# Mutating a minibinder against a bacterial tryptophan–tRNA ligase

Target, bacterial tryptophan–tRNA ligase: MGSSYYYSSSKPGISNLLTIYSIFSDIPIAKIEKEFKGKGYKIFKEKLTQLLIEKLEPFRQKKKELENQQALLEKILENGRKRAQIIASQAMKKVRKNMGLGKI

Starting binder: MSREIRALAAFVEAVKNLAEETGLEDPELDELVEELREKVSKEGFEDEDDIREQIEVYDILSKILEKAIAVILKDDDS

A model of the two together, with the target as the first chain:
Amino acid sequence: MGSSYYYSSSKPGISNLLTIYSIFSDIPIAKIEKEFKGKGYKIFKEKLTQLLIEKLEPFRQKKKELENQQALLEKILENGRKRAQIIASQAMKKVRKNMGLGKI
Amino acid sequence: MSREIRALAAFVEAVKNLAEETGLEDPELDELVEELREKVSKEGFEDEDDIREQIEVYDILSKILEKAIAVILKDDDS
């Protein structure tokens, strides 16, 4: 029964295209096969290409958003390191004075 | 294994198979595919502490998508 294979033309690439379309459209392969039944390979490729182009921009935007979050996090960490360095330096001066070691 | 990780693995496999079928060898695509597989296989991939890793994954995905579009357009130009 039945799976309808687009492999009947001996083109495994059609199965790969359906997989890619399904992943980015969130539509089950069986529905995609019904939607494009009788429309031909060229029309399917055009729709798939359009779908992938539309997905590029959100991926680039998400990367940029994460880059902004990373830059903010780095600023927070750097400020914490600077403050910790000041506190540690002041504590070491105190320890040296209390022990009479002076400037070593 | 999460559904997103399985979807990414299936996407990568489909793009690589498509490129092989069209005879379009692309060593850069092979490297991108391997990088993505390694990153999505790691424990803590979706961990918030791995922002740098997520940035790299989205960069790799964008490049693979660009190459997939090029392969699809070249496969049969009419």

All structures and binding effects here were computed, not measured.

## I55L and E66K

I55L with E66K appeared to compromise predicted binding. In the binder's third helix, L55 kept the target's K63, L66 and E67 but lost Q70. K66 lost glutamate's salt bridge to target R60 and may have been repelled by that arginine. The starting design remained the baseline.

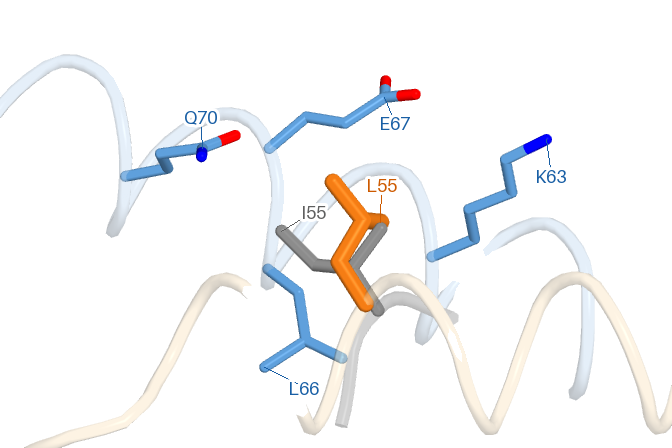
I55L near target K63, L66, E67 and Q70, with the old side chain gray, the new one orange and target residues blue. Dashes in these pictures mark polar contacts in a single prediction; the discussion ignores those that don't recur across predictions.

## L18N and I55L

Computationally, the binder carrying L18N and I55L bound far less well than the baseline. It could not be placed reliably on the target. Binder L18, in the first helix, had rested against target L17, a hydrophobic partner that probably suited asparagine poorly.

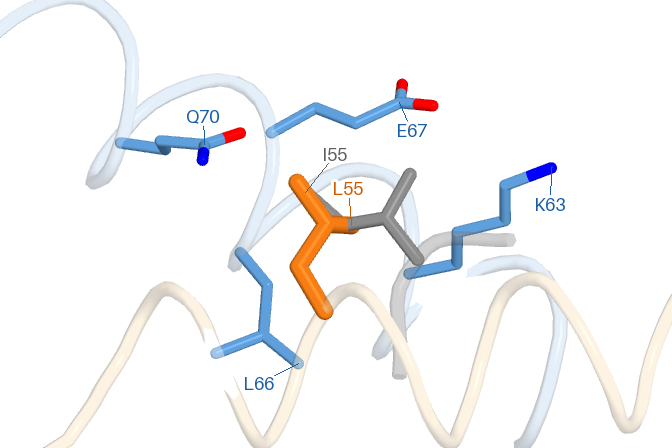
I55L with target K63, L66, E67 and Q70.

## L18Y and Y58I

L18Y and Y58I strengthened predicted binding and entered the baseline. Y18 kept target L17 and reached G13, where the absence of a side chain plausibly left room for a ring. The smaller I58 held target K62 and K63 but released F59 and L66. Either mutation could have supplied the gain.

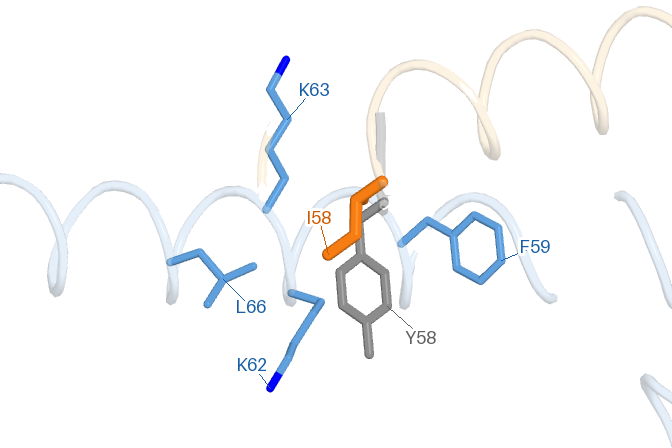
Y58I with target F59, K62, K63 and L66.

## Q54M and I69T

Q54M with I69T appeared to compromise modelled binding severely. M54 settled against target L66, but T69 only grazed T49 and L52, whereas isoleucine had engaged L52, I53 and L56. A smaller, polar residue probably left this hydrophobic patch poorly covered.

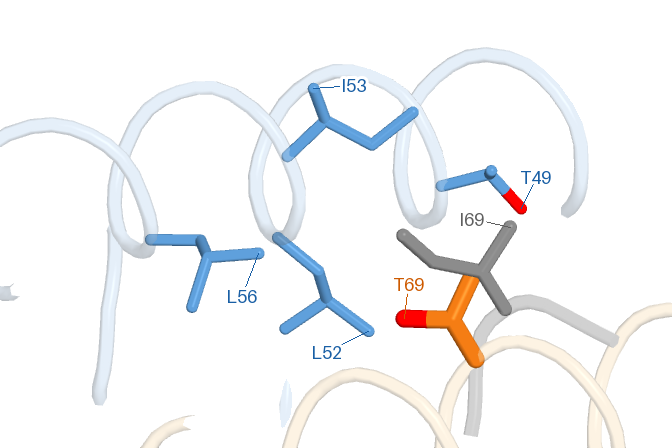
I69T with target T49, L52, I53 and L56.

## N17Y and D76M

Computationally, the N17Y and D76M variant bound comparably to the baseline, which was retained. Y17, like the asparagine, only brushed target N16. M76 lay along target K45 and E46, more contact than aspartate had made, without evident benefit.

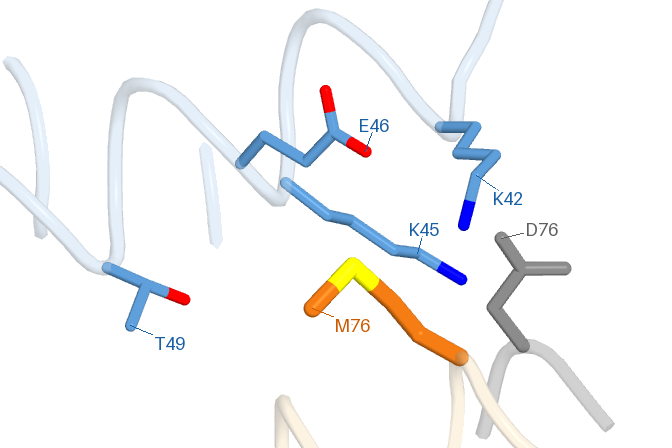
D76M with target K42, K45, E46 and T49.

## V15P and L65P

V15P and L65P greatly weakened predicted binding, leaving no dependable pose. Binder V15 had touched target I20, while L65 had nestled among F24, L52, K55, L56 and F59. Proline lacks the backbone NH needed for helical hydrogen bonding, so both contact helices may have been distorted.

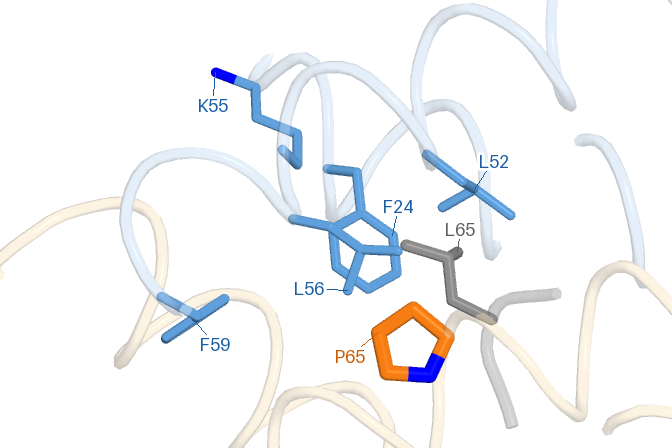
L65P with target F24, L52, K55, L56 and F59.

## S62V and I69Y

S62V with I69Y appeared very damaging to computed binding. V62 gained packing against target L56 and F59, but Y69 exchanged L52 and L56 for T49. Binder L65 also lost target L52 and K55, suggesting that the bulky ring disturbed its neighbours' fit.

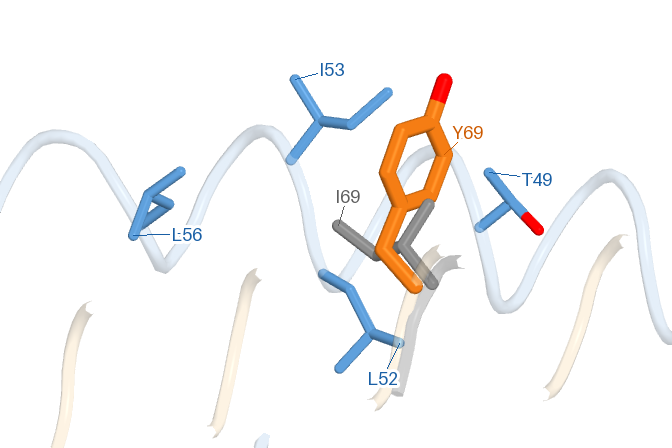
I69Y with target T49, L52, I53 and L56.

## F11L, Y18N and L65Y

Computationally, the binder carrying F11L, Y18N and L65Y bound much less favorably than the baseline. Its pose shifted, with L11 losing target I20, N18 losing G13 and L17, and Y65 losing F59. Hydrophobic contact thinned at all three positions, so no single mutation could be blamed.

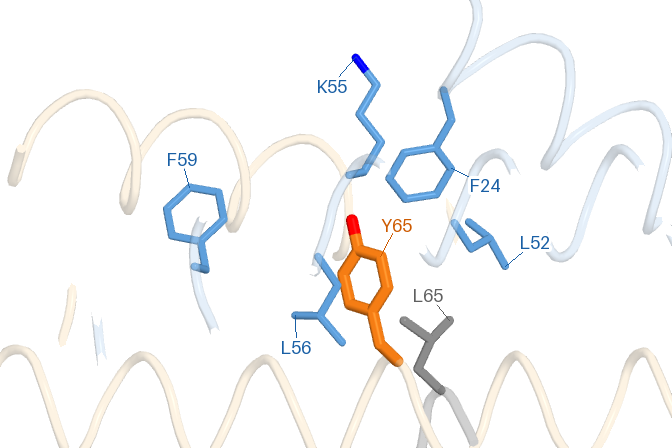
L65Y with target F24, L52, K55, L56 and F59.

## F11N and I58F

F11N and I58F sharply weakened predicted binding. F58 recovered target F59 and L66, but N11 traded I20 for I23, and binder A14 lost target N16 and I20. Since position 58 had already accommodated a ring, the likelier problem was a polar amide beside target F24.

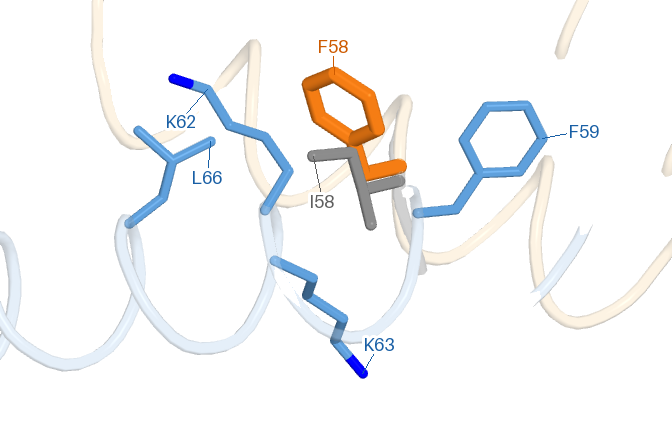
I58F with target F59, K62, K63 and L66, the old binder laid onto the new pose.

## A14S, E48G and D76M

A14S, E48G and D76M together appeared to boost predicted binding and were carried forward. S14 kept alanine's target partners, N16, T19 and I20, and loop position 48 made no stable contact before or after. M76 again met target K45 and E46, as it had in a neutral variant, while binder E66 lost its salt bridge to target R60. These contacts did not explain the gain.

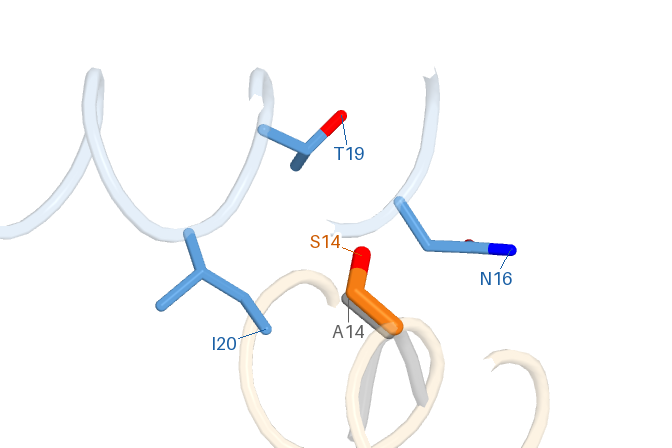
A14S with target N16, T19 and I20.

## F11L and I55L

Computationally, the F11L and I55L variant bound less well than the baseline. Both leucines kept their predecessors' partners, but binder L65 lost target L52 and K55, and M76 lost E46. Altered side-chain shapes may have changed how the helices sat.

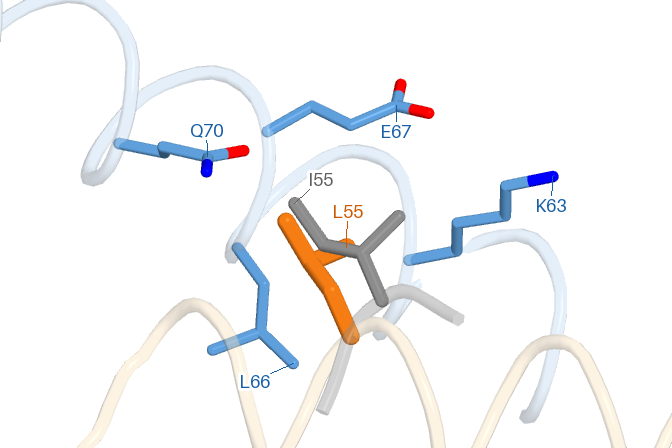
I55L with target K63, L66 and E67.

## F11Y and R52F

F11Y and R52F greatly weakened modelled binding. Y11 kept target F24 but lost I20, perhaps because its hydroxyl suited that nonpolar surface poorly. F52 touched target Q70 but could not replace arginine's salt bridge to E74. Either loss could have mattered.

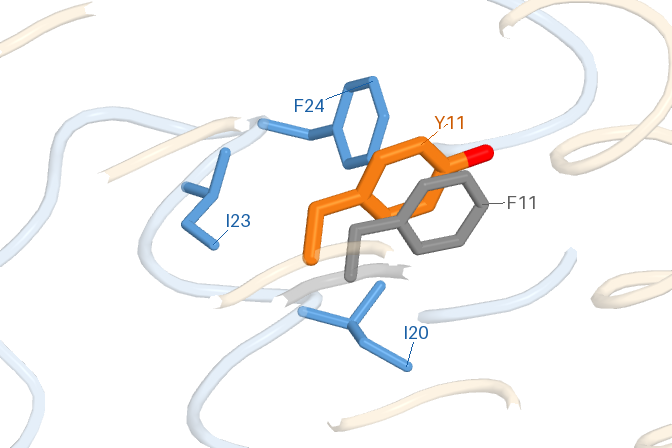
F11Y with target I20, I23 and F24.

## A7L and L73H

A7L with L73H appeared neutral for predicted binding, and neither was kept. L7 reached target I23, which alanine had only skimmed. H73 met target T49 as leucine had, suggesting that this partly polar spot accepted either chemistry.

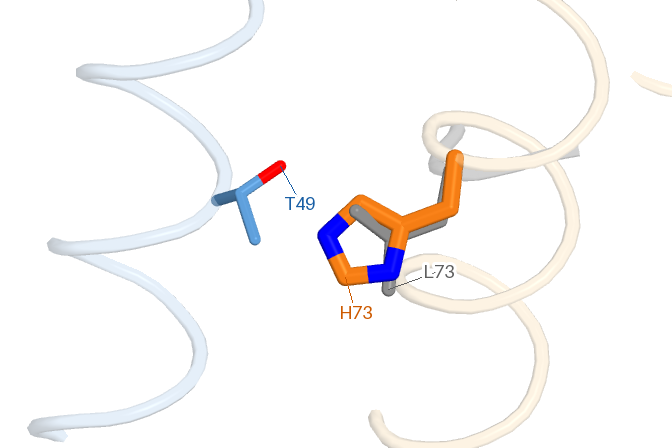
L73H with target T49.

## Y18R and Q54L

Computationally, the binder carrying Y18R and Q54L bound far less well than the baseline. No reliable pose emerged. Binder Q54 had scarcely met target L66, so replacing the ring over G13 and L17 with a flexible, charged chain seemed the likelier cause.

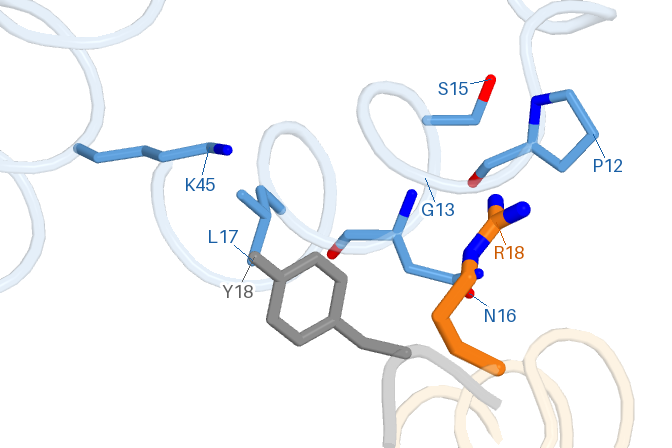
Y18R with target P12, G13, S15, N16, L17 and K45, the variant laid onto the earlier design's pose.

## E21P, Q54L and S62Y

E21P, Q54L and S62Y severely weakened predicted binding, again leaving the pose unresolved. Binder E21 had hydrogen-bonded to target N16 and the G13 backbone, which proline could not reproduce. Tyrosine may also have crowded target L56 and F59, which S62 had only brushed.

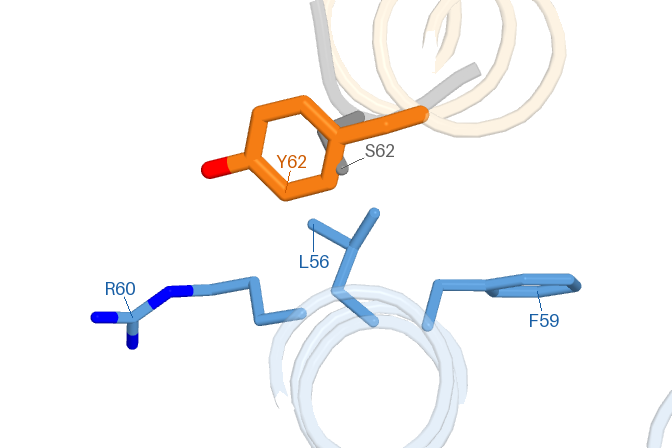
S62Y with target L56, F59 and R60.

## L8W and E66H

L8W with E66H appeared to boost computed binding, giving a new baseline. Position 8 had no consistent target contact as either residue, and H66 touched target L56 as glutamate had. Binder I69 regained L56, but the contacts offered no clear explanation.

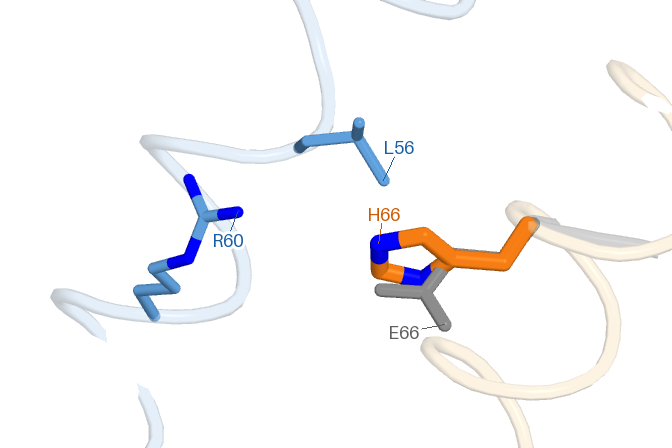
E66H with target L56 and R60.

## I58Y and S62L

Computationally, the I58Y and S62L variant bound about as well as the baseline and was not adopted. Y58 added target F59 and L66, while L62 spread over L56, F59 and R60. A broader contact surface thus brought no predicted advantage.

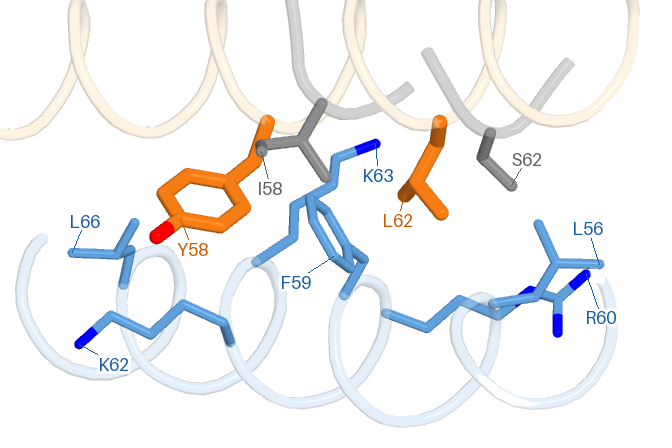
I58Y and S62L with target L56, F59, R60, K62, K63 and L66.

## The resulting design

The best design carried L8W, A14S, L18Y, E48G, Y58I, E66H and D76M. It was predicted to bind far better than the start, with a confidently modelled interface.

Final binder: MSREIRAWAAFVESVKNYAEETGLEDPELDELVEELREKVSKEGFEDGDDIREQIEVIDILSKILHKAIAVILKDMDS

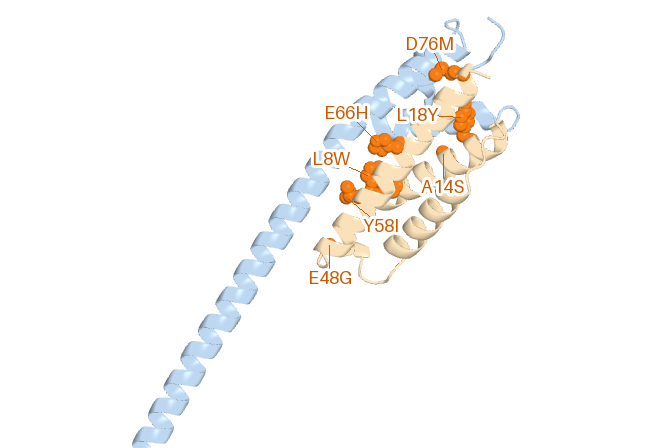
The whole final complex, with the target pale blue, the binder pale orange and side chains differing from the start as orange spheres.

## What the target wants

The predictions favored two intact helices presenting well-fitted hydrophobic side chains, although mutations always came in groups, so individual preferences remain inferences. On the binder's first helix, they favored phenylalanine at 11 against target I20 and F24, a small residue at 14, valine at 15, and tyrosine at 18 over target G13 and L17.

On the third helix, they favored aliphatic residues: L65 and I69 on the patch around target L52 and L56, and I55 against target K63, L66 and E67. Binder I51, L61 and I72 extended this surface but were never varied. Positions 58 and 73 seemed more permissive.

Polar contacts complemented the packing. Binder E21 hydrogen-bonded to target G13 and N16, while binder R52, D59 and D75 paired with target E74, K63 and K45, respectively.

The predictions disfavored variants with prolines in the contact helices, asparagine or arginine at 18, leucine at 55, or replacements at 11, 65 or 69. Extra contacts did not reliably help, particularly when existing hydrophobic packing was lost.